Substitutions in a nanobody against oxidized purine nucleoside triphosphate hydrolase

The target is oxidized purine nucleoside triphosphate hydrolase: MSAPVTLCFLLRDGSAGEEVLLGLKKTGFGAGKVVGIGGHVEPGESTVAAICREVAEETSLVVGAMDLIPAGTVAFEFPAKPEWDMFTTVYLCRDFDGEAVESDEITPQWHPVAKLPHAQMWADASHWLPAFLSGERGHWRVVLNDDNETVASSNHTPPRGAVPAENTGS

The starting binder is a nanobody of 118 residues: QVQLQESGGGLVQAGGSLRLSCTTSGFDSSNALLSWFRQAPGEEREFVGRIVTKNGRTRYADSVKGRFTISRDNAKNTFYLQMNSLKTEDTAVYYCAAEDLHTSEVYWGQGTQVTVSS

Co-folded model of the target and the binder:
């Protein structure tokens, strides 16, 4: 079945507008791509615990569970390779501590939200990432083509009573 | 069992000061976030301030910056909220919270009433 994954998009105000923290993947699946900070949820681990751990491991930044803003989910379906199916829980975070530091897995990079590096990212990211960063919430379902890289279709299901993300501790 | 216990709440006149304490037991604060929240009647719980135990960095809500200060006494497993220049809008039940940064478990105190009279 779908592997549980988490991602957190850390946000800050930069001199030329809002910026998001991404990472240049150095090793493993997706090496050479610019990706969100996160990874697989381990057995017995909540998505909140997983993402706080992954942010610390990959960047050395501290994110508290109460600072996370739940944004939604992305289900990735790979009809040609179903064992790659993923169910990703997405968080945003504006309140974090420390400075991003390169790890063995990634090189953290701040990118303007207005100019995301889509050419270096997985093709599906353009279907859901800008929407989350602009304040949309809910669930995306992304179905890949047989090449397991390009997008065959994407669908968005908004949440009931969606609320903008500026909550306390979130 | 992790337990947090607030103390120091009460009635105080506007312009006055009050110090709240939160004593923790069964909690390893060496790598933690220690926070204060408040909730006025009919309102949602509001962030007040927080300290990162590993480096001592603090952050405060805009409504309390410059008036409230968080500090710790690690030897007593206690952290504090010093509240100065109190206003009637500071009236609320104040809660302490502790988050273990390894597990992401969050533990809450039972709350202490602070009432600021004009």
């Amino acid at each position: 079945m779908s592997a549980p994954v988490t991602l957190c998009f850390l946000l800050r105000d930069g001199s030329a507008g809002e910026e998001v923290l991404l990472g240049l993947k150095k090793t493993g699946f997706g090496a050479g791509k610019v990706v969100g900070i996160g990874g697989h949820v381990e057995p017995g681990e909540s998505t909140v615990a997983a993402i706080c751990r992954e942010v610390a491991e990959e960047t050395s930044l501290v994110v508290g569970a109460m600072d996370l803003i739940p944004a939604g989910t992305v289900a990735f379906e790979f009809p040609a390779k179903p064992e790659w199916d993923m169910f990703t829980t997405v968080y945003l975070c504006r309140d974090f501590d420390g400075e991003a530091v390169e790890s063995d897995e990634i090189t953290p990079q701040w990118h303007p939200v207005a100019k995301l590096p889509h050419a270096q990212m997985w093709a599906d990211a353009s279907h859901w990432l800008p929407a989350f960063l602009s304040g949309e919430r809910g669930h995306w379902r992304v179905v890949l083509n047989d090449d397991n890289e390009t997008v065959a279709s994407s669908n968005h299901t908004p949440p009931r009573g969606a609320v903008p993300a500026e909550n306390t501790g979130s | 069992q992790v337990q947090l216990q607030e103390s120091g709440g009460g009635l105080v006149q506007a312009g006055g000061s009050l110090r709240l304490s939160c004593t923790t037991s069964g909690f390893d604060s060496s790598n933690a976030l220690l926070s204060w929240f408040r909730q006025a009647p009919g309102e949602e719980r509001e962030f007040v301030g927080r300290i990162v135990t590993k480096n001592g960095r603090t952050r405060y809500a805009d409504s309390v910056k410059g008036r409230f200060t968080i500090s710790r006494d690690n030897a007593k497993n206690t952290f504090y909220l010093q509240m100065n220049s109190l206003k009637t809008e500071d009236t609320a039940v104040y809660y302490c919270a502790a988050e273990d940064l390894h597990t992401s478990e969050v533990y809450w105190g039972q709350g202490t009433q602070v009432t600021v009279s004009s």

The site comprises target V48, A49 and A65 to D67 in helices, and S60 to G64 and D95 to G98 in loops. It offers nonpolar side chains, such as V62 and M66, alongside the acidic D67, D95 and D97. Numbering runs sequentially along each chain and follows no antibody scheme.

All structures and outcomes here are computed predictions, and none has been confirmed by experiment. Each candidate carries substitutions in the binder and is made from, and compared with, the running best, initially the starting design.

1. Binder R59, in CDR2, lies against target D95 and forms a salt bridge with it. Would R59H be a predicted step backward for this binder? Yes, modelled binding worsens sharply. The candidate has no reliable placement on the target. Histidine is shorter than arginine and mostly uncharged, so it probably cannot maintain the pairing with aspartate.

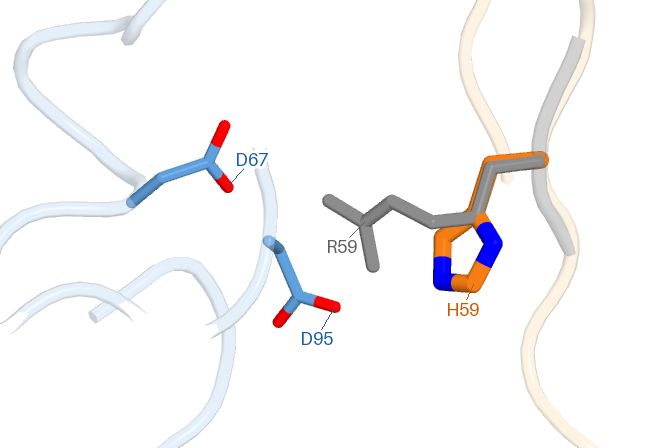
R59H is overlaid on the earlier pose near target D67 and D95, with the old side chain gray, the new one orange and target residues blue. The close-ups each come from a single predicted structure, whose polar contacts are dashed; only those that persist from model to model count as bonds in the text.

2. Binder E99, in CDR3, rests on target G64 and A65 and hydrogen-bonds to the A65 backbone. How does predicted affinity change with E99V? It falls steeply, and no dependable bound arrangement emerges. Valine's short, branched side chain cannot accept a hydrogen bond, which may cost the binder an anchor on the target's main chain.

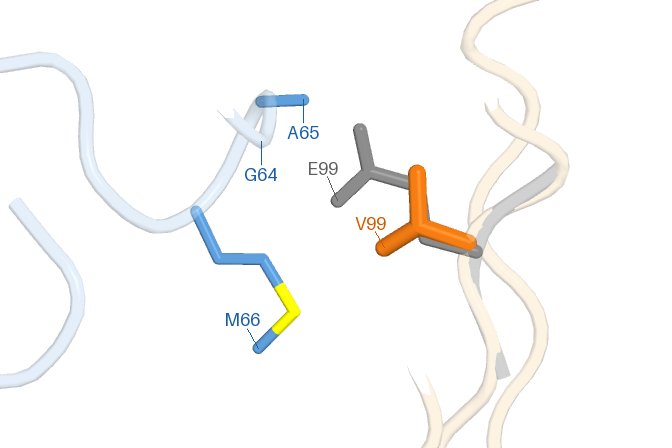
E99V is overlaid on the earlier pose beside target G64, A65 and M66.

3. Binder R57, in CDR2, contacts target D97 and makes a salt bridge to it. Please excuse the basic question, but what does R57S do to predicted affinity? It raises it, and this candidate becomes the running best. S57 only grazes D97, but binder R50 now pairs with that aspartate, and binder L33 and V52 gain contact with target V62. Removing a long side chain may let its neighbours settle closer to the target.

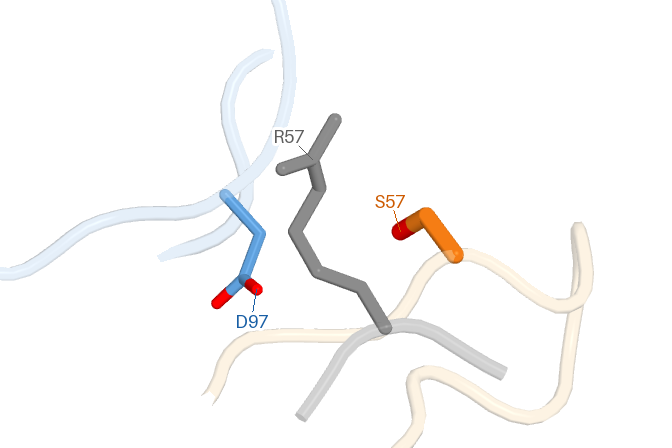
R57S is shown with target D97.

4. Binder L33, in CDR1, now touches target V62. I'm sorry to bother you, but could you say whether L33F is predicted to be favourable for binding? No, it is strongly unfavourable, and the binder's position becomes uncertain. Both residues are hydrophobic, so the likely difficulty is fitting a larger, rigid ring into the space that leucine occupies.

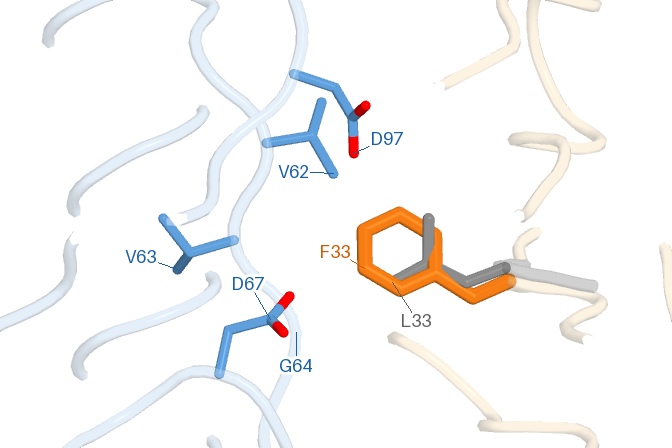
L33F is shown with target V62, V63, G64, D67 and D97.

5. Binder T103, in CDR3, makes only glancing contact with target A49. Does T103A weaken or strengthen the modelled association? It weakens it. A103 is just as peripheral, while elsewhere binder L33 loses contact with target V62. The local contacts do not explain the result, though threonine may help shape the loop.

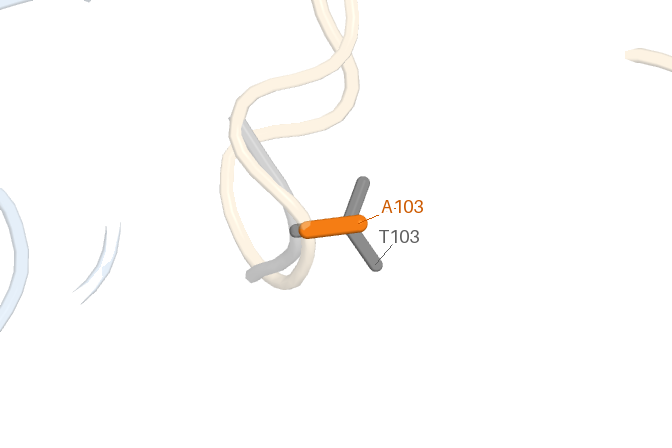
T103A is shown with no target residue close enough to be drawn.

6. In the binder's CDR3, E99 engages target G64 and A65, H102 brushes target A49, S104 sits against A49, and V106 meets target M66. Is the E99Y+H102I+S104V+V106F candidate expected to bind more tightly than the running best? No, far less tightly, with no trustworthy picture of the complex. Losing the glutamate's hydrogen bond or crowding the interface could be responsible, but this candidate alone cannot separate the four substitutions.

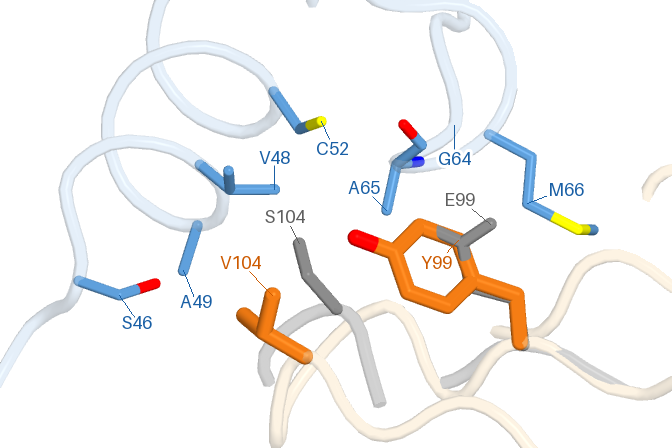
E99Y and S104V are overlaid on the earlier pose near target V48, A49, G64, A65 and M66.

7. The running best still has E99 bonded to the backbone of target A65. Would E99Y alone be a step backward? Yes, predicted binding worsens greatly, and the new contacts cannot be assigned reliably. This substitution is damaging enough that it could account for the preceding result, although that does not clear the other three. A bulky phenol probably cannot reproduce the carboxylate's fit against the backbone.

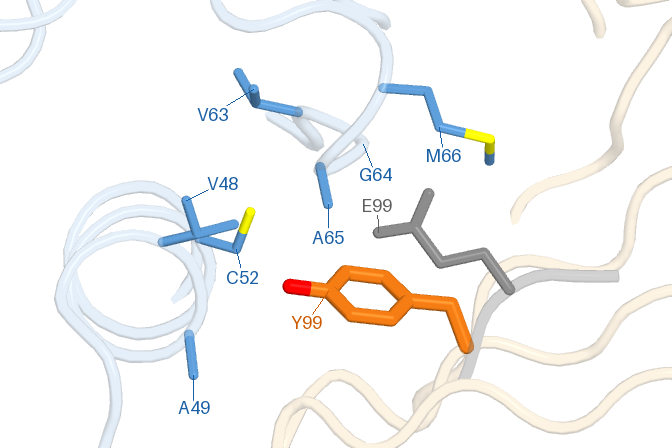
E99Y is shown with target V48, A49, C52 and V63 to M66.

8. Binder S104 lies against A49 in a target helix. What change in predicted affinity results from S104L? It drops a long way, leaving the binding geometry unresolved. Leucine suits a nonpolar surface chemically, so size is the likelier problem: CDR3 may pass too close to the helix to accommodate it.

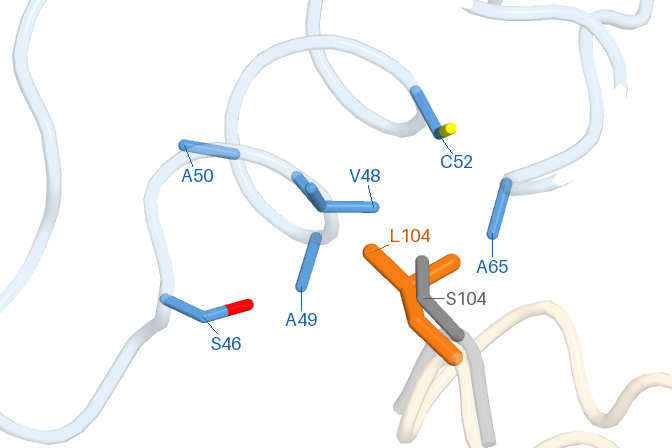
S104L is overlaid on the earlier pose near target S46, V48, A49, A50, C52 and A65.

9. Binder V52, in CDR2, touches both target V62 and D97. Forgive a simple question, but what does V52Y do to computed affinity? It reduces it. Y52 keeps the contact with V62 but loses D97, and binder L33 also parts from V62. Compact valine seems to fit between the two target loops better than a long aromatic side chain does.

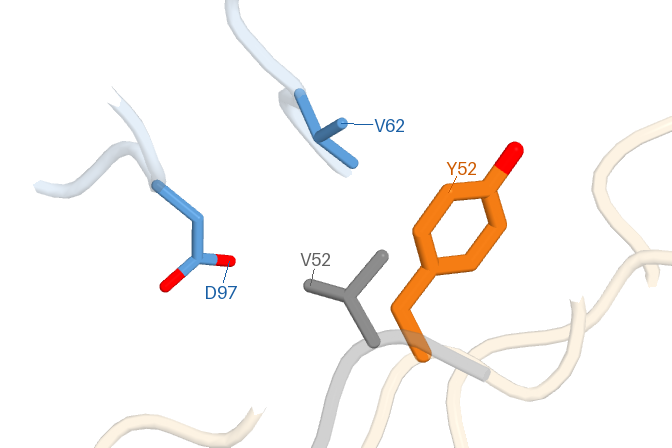
V52Y is shown with target V62 and D97.

10. Binder S57 scarcely reaches target D97. Sorry to trouble you, but is S57F a favourable change for modelled binding? No, it is unfavourable. F57 gains a contact with target G98, while the one between binder L33 and target V62 disappears. Since arginine and phenylalanine both trail serine here, bulk at this position may hinder the seating of the surrounding residues.

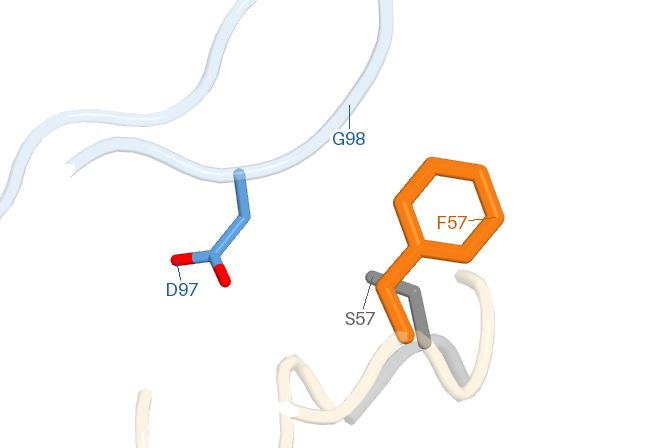
S57F is shown with target D97 and G98.

11. Binder E99 lies across the small target residues G64 and A65, where the main chain is accessible. Does E99W weaken or strengthen the predicted association? It weakens it severely, and no convincing docked arrangement remains. Tryptophan offers ample surface but cannot accept a hydrogen bond as glutamate does, suggesting that polar fit matters more here than coverage.

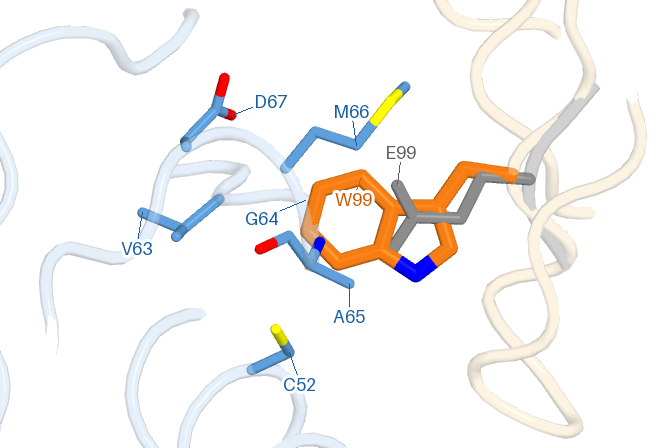
E99W is overlaid on the earlier pose near target C52 and V63 to D67.

12. Binder E99 brings a negatively charged side chain to the backbone of target A65. Is the E99Q candidate predicted to bind more tightly than the running best? No, much less tightly, and its placement is unreliable. Glutamine has nearly the same shape and can still form hydrogen bonds, so size alone cannot explain the results at this position. Together with valine, tyrosine and tryptophan, it points to a need for the carboxylate itself.

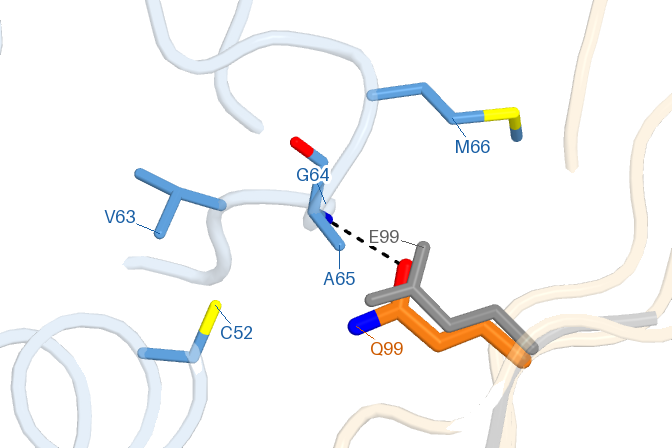
E99Q is shown with target C52 and V63 to M66.

13. In the running best, binder R59 forms salt bridges with both target D95 and D97. Would R59S set this binder back? Yes, computed binding is far worse, with no well-defined interface. Serine lacks arginine's reach and charge. Its agreement with the histidine result suggests that this acidic loop needs a long, positive partner here.

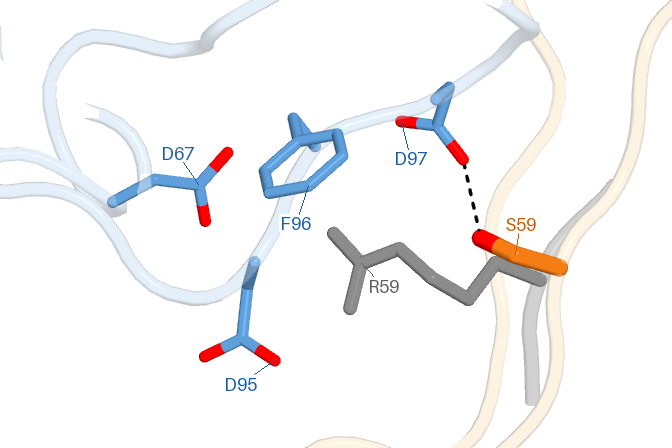
R59S is shown with target D67, D95, F96 and D97.

14. Binder R50, in CDR2, makes salt bridges to target D67 and D97. How does predicted affinity respond to R50Y? It falls heavily, and the binder cannot be positioned with confidence. Tyrosine is large and has a polar tip, but a neutral ring is probably a poor replacement for a positive charge between two carboxylates.

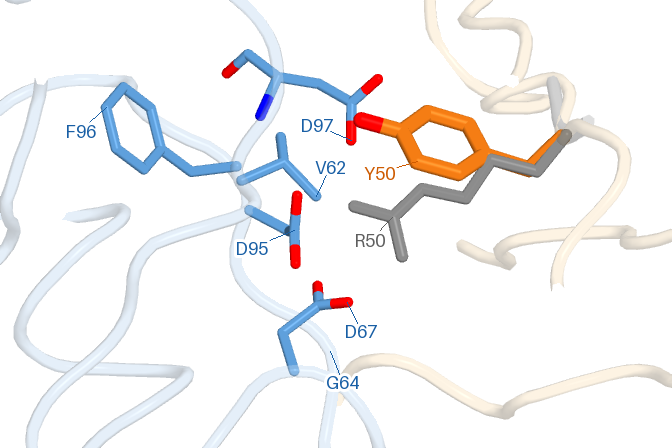
R50Y is overlaid on the earlier pose near target V62, G64, D67 and D95 to D97.

15. Binder R50 therefore remains paired with target D67 and D97. Pardon the elementary question, but what does R50E do to expected affinity? It reduces it drastically, and no credible complex is obtained. Reversing the charge presumably turns attraction into repulsion. Both replacements at this position support a need for positive charge.

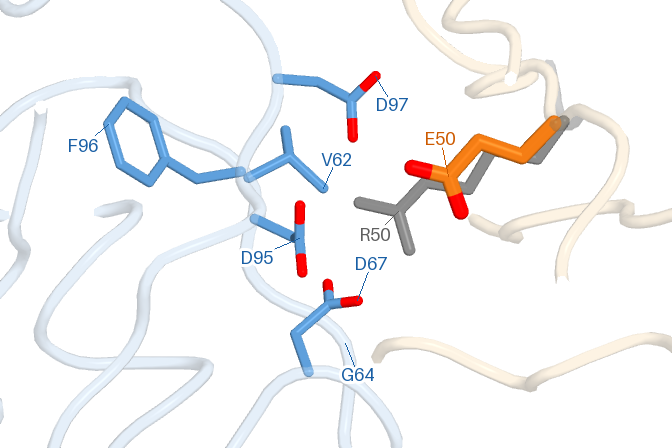
R50E is overlaid on the earlier pose near target V62, G64, D67 and D95 to D97.

16. Binder N55, in CDR2, has no consistent target contact. In CDR3, T103 skims target A49, S104 rests on it, and V106 touches target M66. Sorry to ask, but is N55R+T103S+S104A+V106I favourable for predicted binding? Yes, it is favourable, and all four substitutions enter the running best. R55 forms a salt bridge with target D97 and hydrogen-bonds to the backbones of target S60 and D97. S103 stays marginal, A104 contacts target V48 as well as A49, and I106 remains on M66. Binder S57 gains a hydrogen bond to D97, while R50 and R59 give up their bridges to it and L33 leaves target V62. The new polar bonds and a closer nonpolar fit may both help, but no substitution can be credited individually.

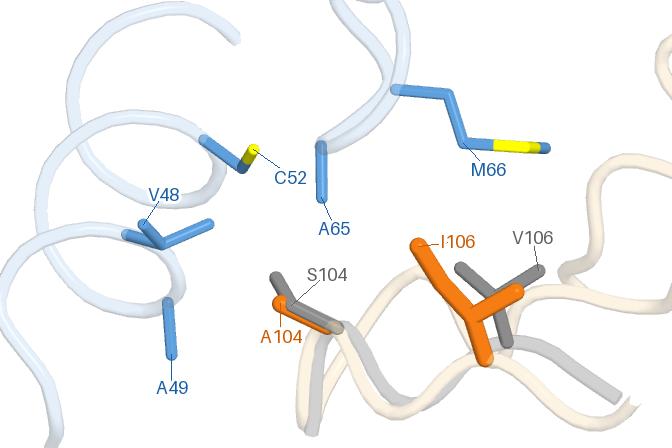
S104A and V106I are shown with target V48, A49, C52, A65 and M66.

17. Binder S35, in CDR1, hardly contacts target M66. Does S35R weaken or strengthen the computed association? It strengthens it, and the substitution is carried forward. R35 lies along M66 and forms a salt bridge with target D67, while binder R50 trades its bridge with D67 for one with D97. Arginine plausibly suits this spot because its hydrocarbon stem covers methionine while its charged tip reaches aspartate.

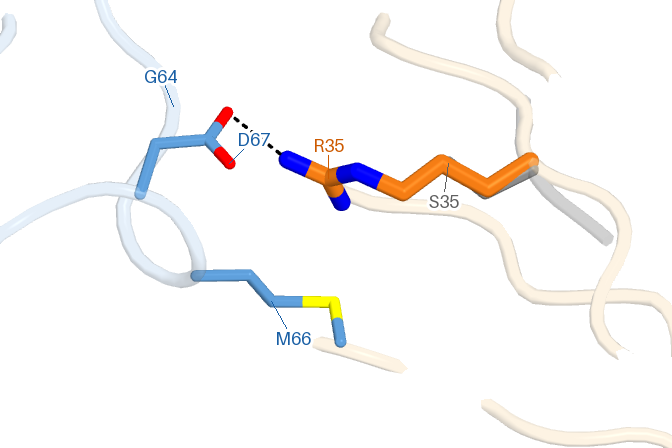
S35R is shown with target G64, M66 and D67.

18. Binder V52 still sits against target V62 and D97. Is the V52T candidate expected to bind more tightly than the running best? No, less tightly. T52 touches D97 and adds a hydrogen bond to it, but loses V62. Binder R50 also loses its bridge to D97, and R55 its bonds to the target S60 and D97 backbones. Threonine is close to valine in size, so its hydroxyl probably disrupts more than it contributes.

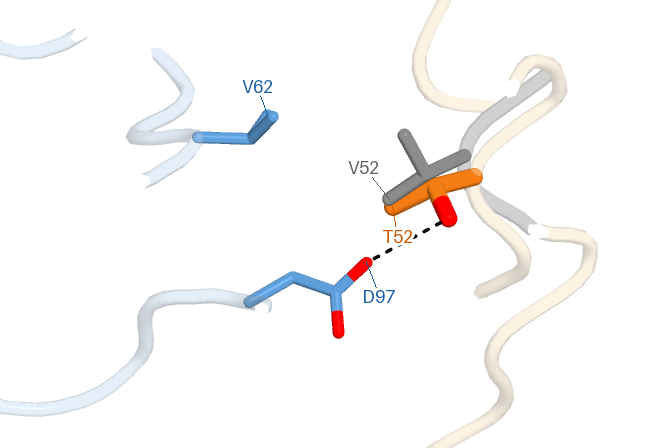
V52T is shown with target V62 and D97.

The best design overall is candidate 17, which carries S35R+N55R+R57S+T103S+S104A+V106I. It is predicted to bind far better than the start, and its interface is modelled with confidence.

Its sequence is: QVQLQESGGGLVQAGGSLRLSCTTSGFDSSNALLRWFRQAPGEEREFVGRIVTKRGSTRYADSVKGRFTISRDNAKNTFYLQMNSLKTEDTAVYYCAAEDLHSAEIYWGQGTQVTVSS

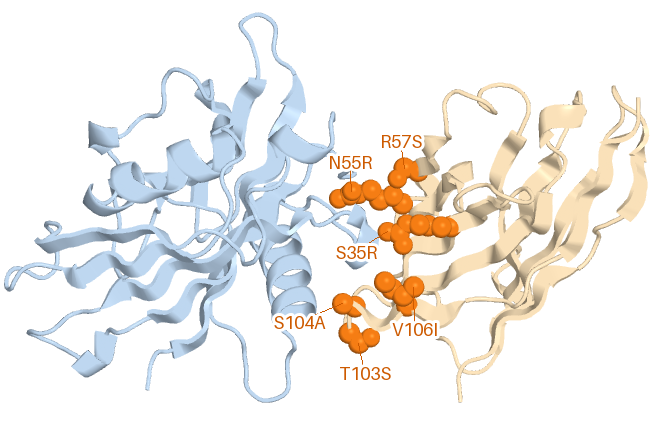
The whole final complex is shown with the target pale blue, the binder pale orange and side chains that differ from the start as orange spheres.

Against this target, the predictions favour long, positive side chains facing the aspartates. Binder R35 pairs with target D67, R50 with D95 and D97, R55 with D97, and R59 with D95. Placement matters as well as charge, since binder position 57 does better with serine than with arginine or phenylalanine. Binder E99, bonded to the target A65 backbone, tolerates none of the replacements tried, even glutamine.

The favoured design also covers the nonpolar surface. Binder F37, I106, W108 and R35 gather around target M66, binder V52 and L101 meet target V62, and the small A104 fits against target V48 and A49. The roles of F37, L101 and W108 rest on modelled contacts alone, and R55, A104 and I106 are tested only as part of a group.

The predictions argue against removing the charge at binder positions 50, 59 or 99, placing aromatic rings at 33, 52 or 57, putting a residue as large as leucine at 104, trimming 103 to alanine, or making 52 polar. They favour a new contact when it fits with the surrounding network of salt bridges and close packing.